Researcher: The target is a bacterial DUF4442 domain-containing protein.

Its sequence is: MKTLLEHFESLKRFPFGKHIYSRLVGLRAPFFARIHPLVTDLRPGGCTIRIKDRRSIRNHIGTVNAGALCTLCELTAGLAVDASIPRHLRWIPREMTVRYLKKARGTLHGICQLDPAVLQPGDVRIPIEIQDPANETVLSGEITFYLSERKPAAS

The starting minibinder is: DNNSGFPFRVVSADVSLEEKDGELTLRARIIVEEKGKNYLLEIELKKKGDKRYVRAEAYGVKSPDILFLFNPILSFMKDFFFGN

Computed backbone of the complex, before any changes:
């Protein structure tokens, strides 16, 4: 079975490949599907995801709501960790801390960069940010992932 | 977005997930055009309980280039939908 990264590599060269990939990833959970993510880059050590400023994810003030921003953070950091993690380890998110720095308007990019070497068993803190069309950070955050050995086949 | 660098172009690509009567269906319908002709690539995966169903059809396609790019979609859909 190929990893999510290997599937991204296979599909990204295909016409509309990134859109098909992102549609499948988003359809995995209704909450991810609602933000209509486009995975624009996925590699060991990083992930970038774009979302458009859609009415369905806005608050009543006309900015992208905090729930959509946190969903973007979780998806972006999760894919970055999944693309970087050794095959014998598994990960789960444990904690997320965010700071809302600027009202979120327009097309947004979730950006996660990490050194794969930091991915060792235990708690690992991974930075995440969201930028607006002016490349200004609207949200800065950190997600703690718990990494552990994969269990042998279930007994 | 587009079809540059390939001998064919994608006219449309629709991917959907639906549930009916406890059965989940993941479907992809992709229309490609090559040398003035349209071809349909269709993948349909279903699961209910322990039962799994796979249908993958490349209607009228003889081009290795089209099949070369169709198979990665099928592979990902199977891995993602049926997952270990």
């Amino acid at each position: 079975m190929k990893t999510l990264l290997e599937h991204f590599e296979s599909l990204k060269r295909f016409p509309f490949g990134k859109h098909i990939y992102s549609r499948l990833v988003g359809l995995r959970a209704p909450f991810f599907a609602r933000i209509h993510p486009l995975v624009t880059d996925l590699r060991p050590g990083g992930c970038t995801i774009r979302i458009k400023d859609r009415r369905s994810i806005r608050n009543h003030i006309g900015t992208v709501n905090a729930g959509a921003l946190c969903t973007l953070c979780e998806l972006t950091a999760g894919l970055a960790v999944d693309a970087s993690i050794p095959r014998h380890l598994r990960w789960i998110p444990r904690e997320m801390t965010v700071r809302y720095l600027k009202k979120a308007r327009g097309t947004l990019h979730g950006i996660c960069q990490l050194d794969p070497a930091v991915l060792q068993p235990g708690d690992v803190r991974i930075p995440i940010e969201i930028q607006d069309p002016a490349n200004e950070t609207v949200l800065s955050g950190e997600i703690t992932f718990y990494l552990s050995e994969r269990k042998p086949a279930a007994s | 977005d587009n079809n540059s660098g390939f001998p064919f172009r994608v006219v449309s690509a629709d991917v959907s997930l639906e549930e009916k009567d406890g059965e989940l269906t993941l479907r992809a319908r992709i229309i490609v055009e090559e040398k003035g002709k349209n071809y349909l690539l269709e993948i349909e995966l279903k699961k209910k309980g322990d039962k799994r169903y796979v249908r993958a059809e490349a209607y009228g396609v003889k081009s290795p280039d089209i099949l070369f790019l169709f198979n990665p979609i099928l592979s990902f859909m199977k891995d993602f939908f049926f997952g270990n």

All structures and outcomes here come from computation, and none from experiment.

The first design changes the binder's helix with Ile73Trp. The isoleucine rests against the target's Leu11, Phe14 and Ile20. What happens?

Modeller: Predicted binding is weaker, and the binder has no reliable placement on the target. Tryptophan is probably too bulky for the space among those hydrophobic side chains. The start remains the working design.

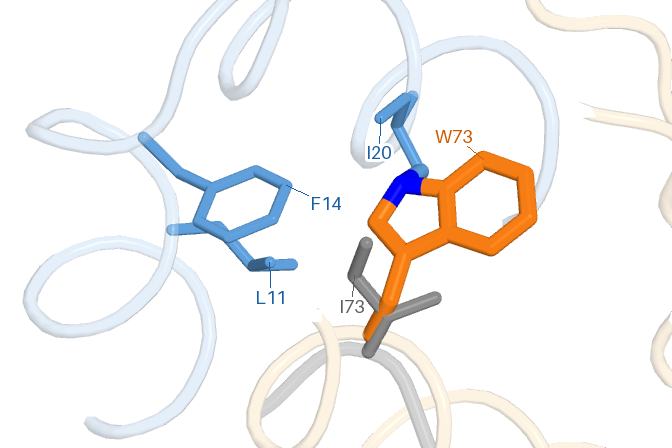
Binder change Ile73Trp beside target Leu11, Phe14 and Ile20, with the old side chain gray, the new one orange and the target's residues blue. Dashes in these pictures mark polar contacts in a single prediction; the description keeps to bonds found in a majority of the models.

Researcher: What about Phe6Tyr, Phe8Met and Ser75Asn together? In a binder loop, Phe6 meets target Arg13, Phe14 and Pro15, and Phe8 meets target Phe14. On the helix, Ser75 only grazes target Lys2 and His7.

Modeller: That is a large predicted loss, with no trustworthy bound structure. The loop's phenylalanines may suit this patch better than a more polar ring and a flexible chain, but the three changes cannot be separated.

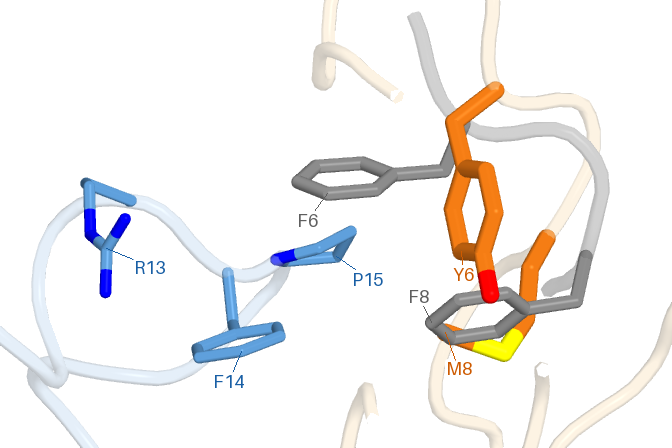
Binder changes Phe6Tyr and Phe8Met, with target Arg13, Phe14 and Pro15.

Researcher: Leu69, on the binder's helix, touches target Phe14. How does Leu69Phe fare?

Modeller: The modelled interaction gets much stronger. The new ring keeps the contact with target Phe14 and also reaches Ile20, so it probably fills hydrophobic space that leucine leaves open. This becomes the working design.

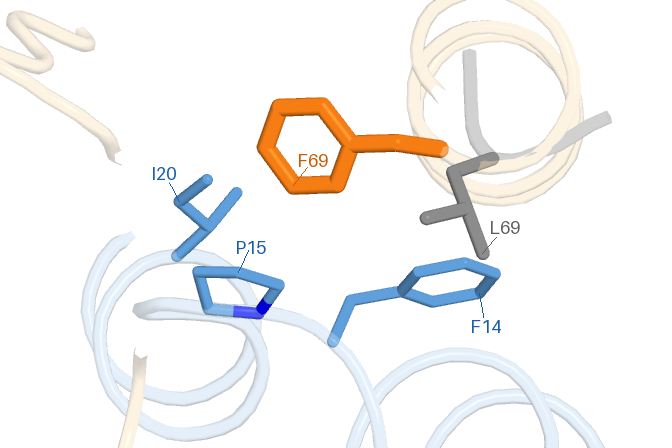
Binder change Leu69Phe, with target Phe14, Pro15 and Ile20.

Researcher: In that design, binder Ile73 lies against target Ile20. What does Ile73Tyr do?

Modeller: It is predicted to diminish binding sharply, and no clear binding arrangement emerges. Together with the tryptophan result, this suggests that position 73 has room for a compact aliphatic side chain but not for an aromatic ring.

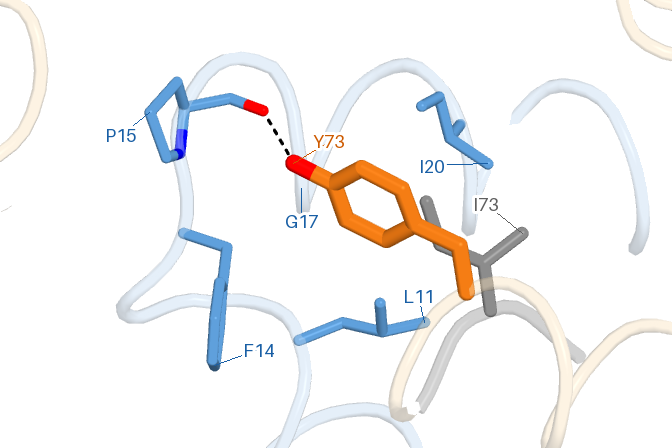
Binder change Ile73Tyr, with target Leu11, Phe14, Pro15, Gly17 and Ile20.

Researcher: And Phe69Val, replacing the ring that spans target Phe14 and Ile20?

Modeller: That design is far less likely to bind, by the model. Its placement is too uncertain to show contacts, but valine is presumably too short to bridge those two residues, even though it is hydrophobic.

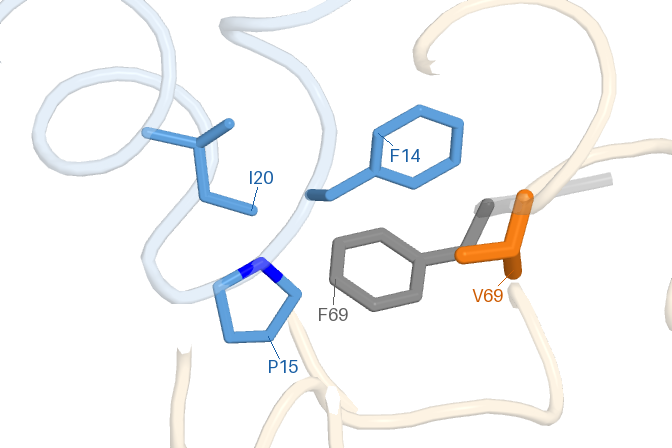
Binder change Phe69Val, with target Phe14, Pro15 and Ile20.

Researcher: Further along the binder's helix, Asp79 sits against target Met1 and His7, and hydrogen-bonds to His7 and the backbone of Lys2. What follows from Asp79Ala?

Modeller: Predicted binding is much weaker. Alanine only brushes target His7, and both hydrogen bonds disappear. The carboxylate seems to fasten this end of the helix to the target's N-terminal region, which a methyl group cannot do.

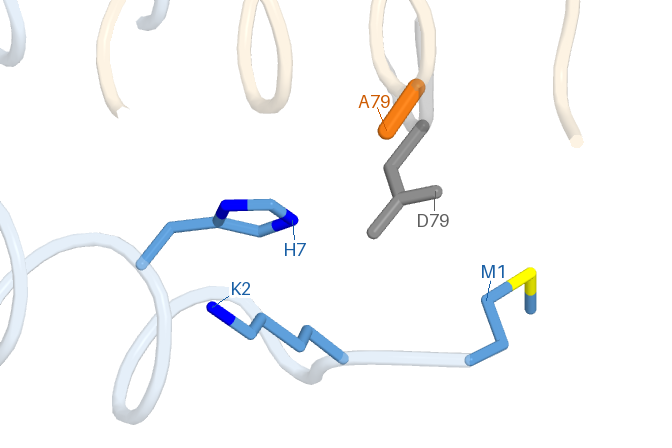
Binder change Asp79Ala, with target Met1, Lys2 and His7.

Researcher: The next design combines Ile30Val, Phe69Tyr and Phe76Asn. Ile30, on the binder's second strand, skims target Ile20. On the helix, Phe69 touches target Phe14 and Ile20, while Phe76 nestles among target Leu4, His7, Leu11, Tyr21 and Leu24.

Modeller: The modelled interaction gets weaker, and the binder shifts. Val30 meets target Phe16, Tyr69 has no lasting contact, and Asn76 hydrogen-bonds to target Lys2 while touching Ser10 and Leu11. Contacts along the binder's first strand also rearrange. Adding polarity at two hydrophobic sites is a plausible cause, though no single change can be blamed.

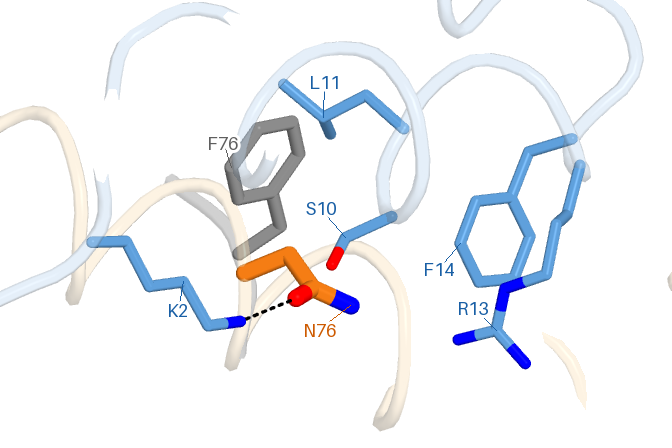
Binder change Phe76Asn, with the old binder overlaid on the new pose, beside target Lys2, Ser10, Leu11, Arg13 and Phe14.

Researcher: What of Asn2Thr, Phe69Met and Met77Trp? The binder's loop residue Asn2 has no consistent partner, its Phe69 contacts target Phe14 and Ile20, and its helical Met77 leans on target Leu24.

Modeller: They bring a large predicted loss and leave the complex poorly defined. Removing the ring at 69 or crowding position 77 could each account for it.

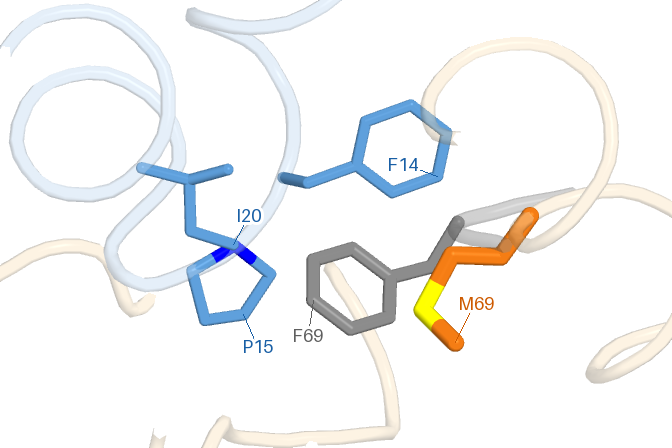
Binder change Phe69Met, with target Phe14, Pro15 and Ile20.

Researcher: Suppose Met77Leu is the only change, at that same contact with target Leu24.

Modeller: Predicted binding is far weaker, with no dependable structure to inspect. Both side chains are hydrophobic and similar in size, so shape may matter: unbranched, flexible methionine might fit where leucine cannot.

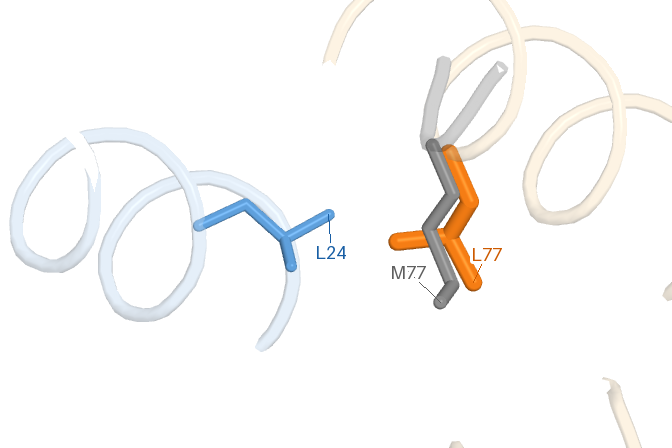
Binder change Met77Leu, with target Leu24.

Researcher: How about Phe69Ser, where the binder meets target Phe14 and Ile20?

Modeller: By the model, the design is much less likely to bind, and it finds no convincing position on the target. Small, polar serine probably leaves bare the hydrophobic surface that phenylalanine covers.

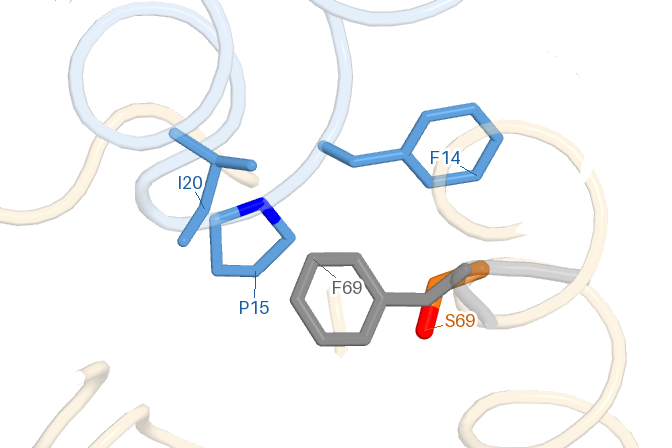
Binder change Phe69Ser, with target Phe14, Pro15 and Ile20.

Researcher: Take Val15Leu, Leu26Phe and Ser75Phe. On the binder's first strand, Val15 touches target Arg23, Leu24 and Leu27, and its backbone hydrogen-bonds to Arg23. Leu26, on the second strand, meets target Leu24, and Ser75 grazes target Lys2 and His7.

Modeller: The modelled interaction gets much weaker. Leu15 touches only target Arg23, without the hydrogen bond. Phe26 reaches target Leu24 and Leu27, Phe75 hardly meets target His7, and binder Ala13 loses target Ile20. The added bulk may push the first strand away, although the changes' separate effects are unknown.

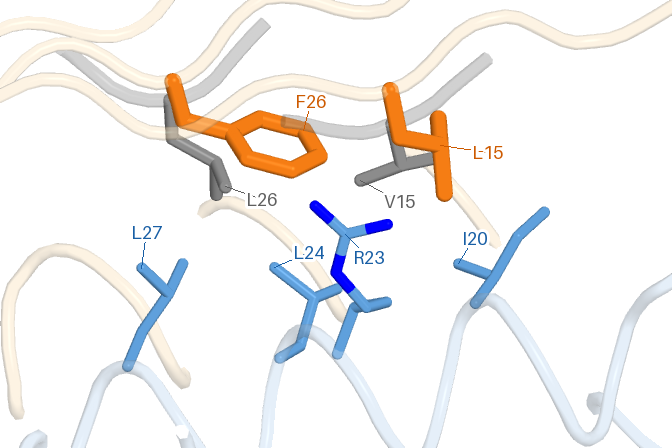
Binder changes Val15Leu and Leu26Phe, with the old binder overlaid on the new pose, beside target Ile20, Arg23, Leu24 and Leu27.

Researcher: What do Phe68Tyr, Phe69Tyr and Phe80Ile do on the binder's helix? Phe68 touches target Phe14, Phe69 touches target Phe14 and Ile20, and Phe80 covers target Leu24, Leu27 and Arg28.

Modeller: They are predicted to diminish binding. Tyr68 has no stable contact, Tyr69 just skims target Phe14, and Ile80 keeps target Leu24 and Arg28. Other helix residues gain contacts, while binder Phe8 and Val15 lose some. The hydroxyls may be unwelcome near target Phe14, but the change at 80 could also contribute.

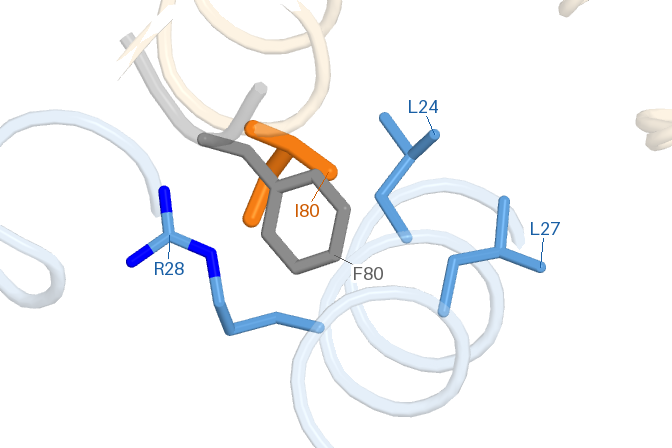
Binder change Phe80Ile, with target Leu24, Leu27 and Arg28.

Researcher: The working design still carries only Leu69Phe. Its Pro72, in the helix, rests on target Leu11. What about Pro72Ala?

Modeller: That is predicted to boost binding, and it joins the working design. Alanine touches the same target Leu11, so the contacts do not explain the gain. It may steady the helix by supplying the backbone NH that proline lacks.

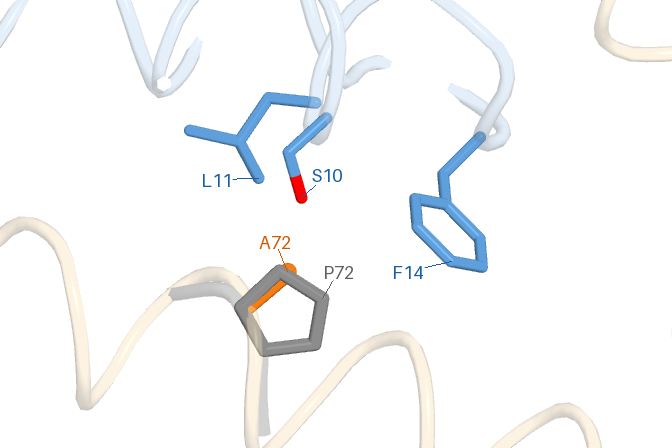
Binder change Pro72Ala, with target Ser10, Leu11 and Phe14.

Researcher: Next come Val15Ile, Phe68Asp and Phe81Leu. Here binder Val15 touches target Leu24, Phe68 touches target Phe14, and the helix residue Phe81 makes no persistent contact.

Modeller: Predicted binding is stronger, and all three are carried forward. Ile15 lies against target Ile20, Arg23 and Leu24, with a backbone hydrogen bond to Arg23, while binder Ala13 loses target Ile20. Asp68 still meets target Phe14, and Leu81 remains unengaged. This design alone cannot tell which change helps.

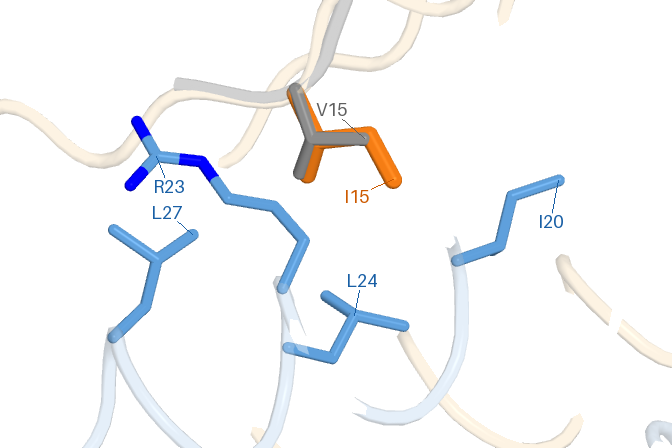
Binder change Val15Ile, with target Ile20, Arg23, Leu24 and Leu27.

Researcher: Then what if Ile15Val reverses just that change, beside target Ile20, Arg23 and Leu24?

Modeller: Predicted binding is about the same. Valine keeps target Arg23 and Leu24 and the hydrogen bond. Binder Ala13 regains target Ile20, and binder Asp1 loses a backbone hydrogen bond with target Phe16. The previous gain therefore probably owes more to Phe68Asp, Phe81Leu or both, for reasons the contacts do not reveal. The working design keeps Ile15.

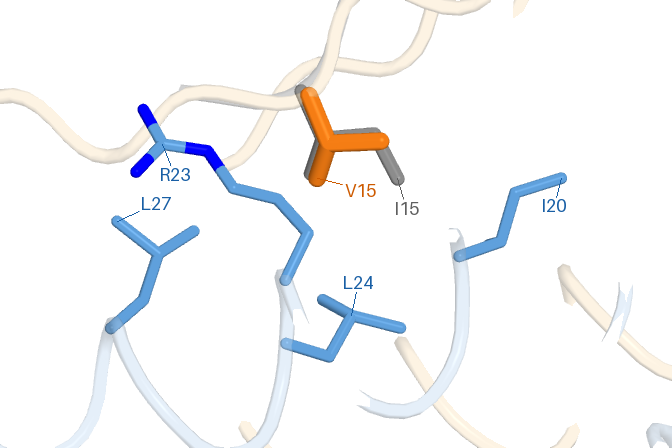
Binder change Ile15Val, with target Ile20, Arg23, Leu24 and Leu27.

Researcher: Consider Leu17Phe, Ser75Asp and Phe80Leu. Leu17, on the binder's first strand, touches target Leu27. Ser75 brushes target Lys2 and His7, and Phe80 lies on target Leu27 and Arg28.

Modeller: The modelled interaction is about as strong, so none is adopted. Phe17 and Asp75 keep their predecessors' contacts, and Leu80 switches to target Leu24. Binder Phe76 gains target Val25, but Ile15 loses its hydrogen bond and Leu26 loses target Leu24. These shifts may roughly cancel.

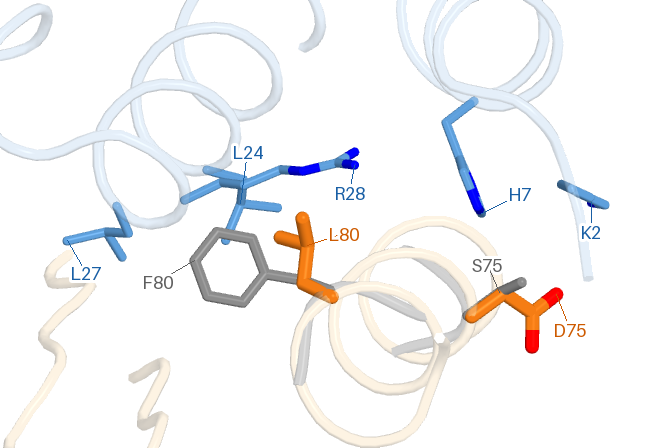
Binder changes Phe80Leu and Ser75Asp, with target Lys2, His7, Leu24, Leu27 and Arg28.

Researcher: What does Asp79Ile do? The aspartate still touches target Met1 and His7, with hydrogen bonds to His7 and the Lys2 backbone.

Modeller: It gives a predicted loss. Isoleucine keeps contact with target Met1 and His7, and binder Phe76 gains target Val25, but the hydrogen bonds are gone. As with alanine, this suggests that the polar bonds matter, and that packing alone cannot replace them.

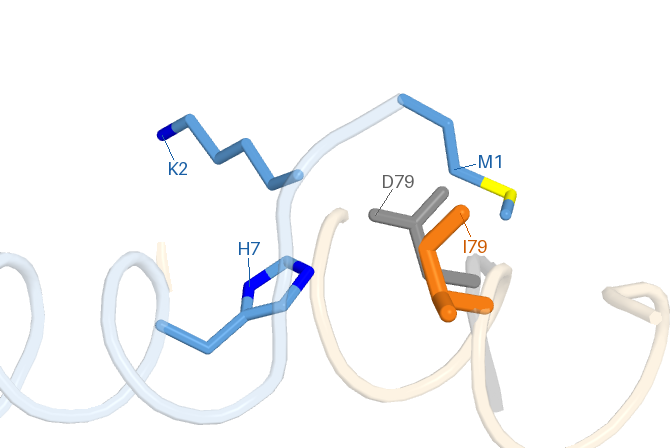
Binder change Asp79Ile, with target Met1, Lys2 and His7.

Researcher: And Phe76Tyr, at the ring surrounded by target Leu4, His7, Leu11, Tyr21 and Leu24?

Modeller: That design is about equally likely to bind, by the model. Tyrosine touches the same residues, so the ring appears to do the work while the hydroxyl is tolerated. Phe76 stays in the working design.

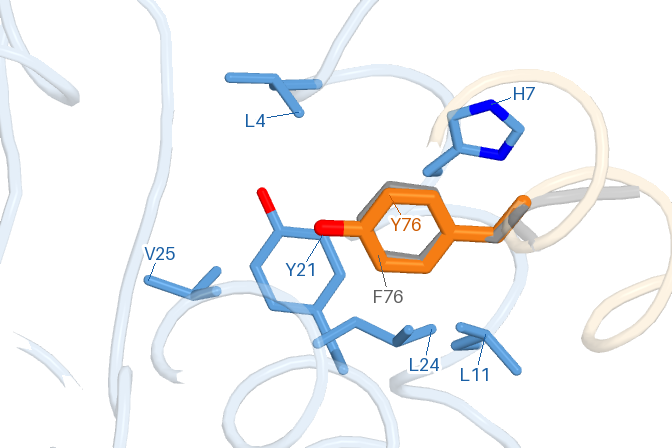
Binder change Phe76Tyr, with target Leu4, His7, Leu11, Tyr21, Leu24 and Val25.

Researcher: How do Ser16Glu, Leu17Tyr and Phe80Leu fare? On the binder's first strand, Ser16 grazes target Leu27 and Leu17 rests on it. Binder Phe80 meets target Leu27 and Arg28.

Modeller: There is no clear predicted gain or loss, and the working design stands. Glu16 has no regular partner, Tyr17 keeps target Leu27, and Leu80 moves to target Leu24. Binder Phe76 gains target Val25, while binder Asp1, Ile15 and Leu26 give up contacts. This edge of the interface seems to accept varied side chains.

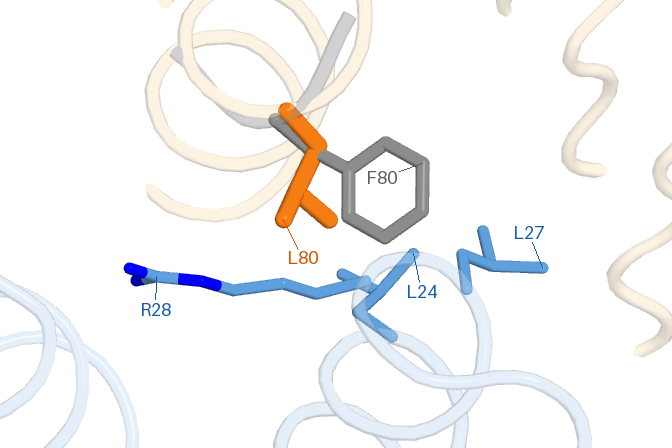
Binder change Phe80Leu, with target Leu24, Leu27 and Arg28.

Researcher: Which design is best overall?

Modeller: The one carrying Val15Ile, Phe68Asp, Leu69Phe, Pro72Ala and Phe81Leu. Its predicted binding is much stronger than the start's, and its interface is modelled with confidence.

Its sequence is: DNNSGFPFRVVSADISLEEKDGELTLRARIIVEEKGKNYLLEIELKKKGDKRYVRAEAYGVKSPDILDFFNAILSFMKDFLFGN

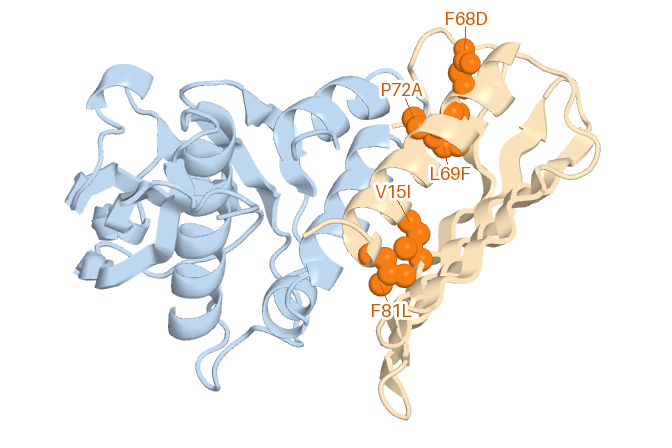
The whole final complex, with the target pale blue, the binder pale orange and side chains that differ from the start as orange spheres.

Researcher: What does this target want from a binder?

Modeller: The predictions favor a closely fitted hydrophobic face with a polar anchor at one end. On the binder's helix, that means phenylalanine at 69 across target Phe14 and Ile20, isoleucine at 73 against target Ile20, and methionine at 77 on target Leu24. Position 76 takes phenylalanine or tyrosine between the target's helices, and alanine is preferred to proline at 72. Aspartate at 79 supplies the anchor, bonding to target His7 and the Lys2 backbone.

Beside the helix, valine or isoleucine at binder position 15 suits target Arg23 and Leu24, and the loop's Phe6 and Phe8 cover target Pro15. Binder positions 17 and 80 appear to accept either leucine or an aromatic ring.

The predictions argue against large rings at 73, small side chains at 69, leucine at 77 and nonpolar replacements at 79. Tyrosine or methionine at 69, asparagine at 76, altered loop phenylalanines and extra bulk at 15 and 26 also look risky, though that evidence comes only from combined changes.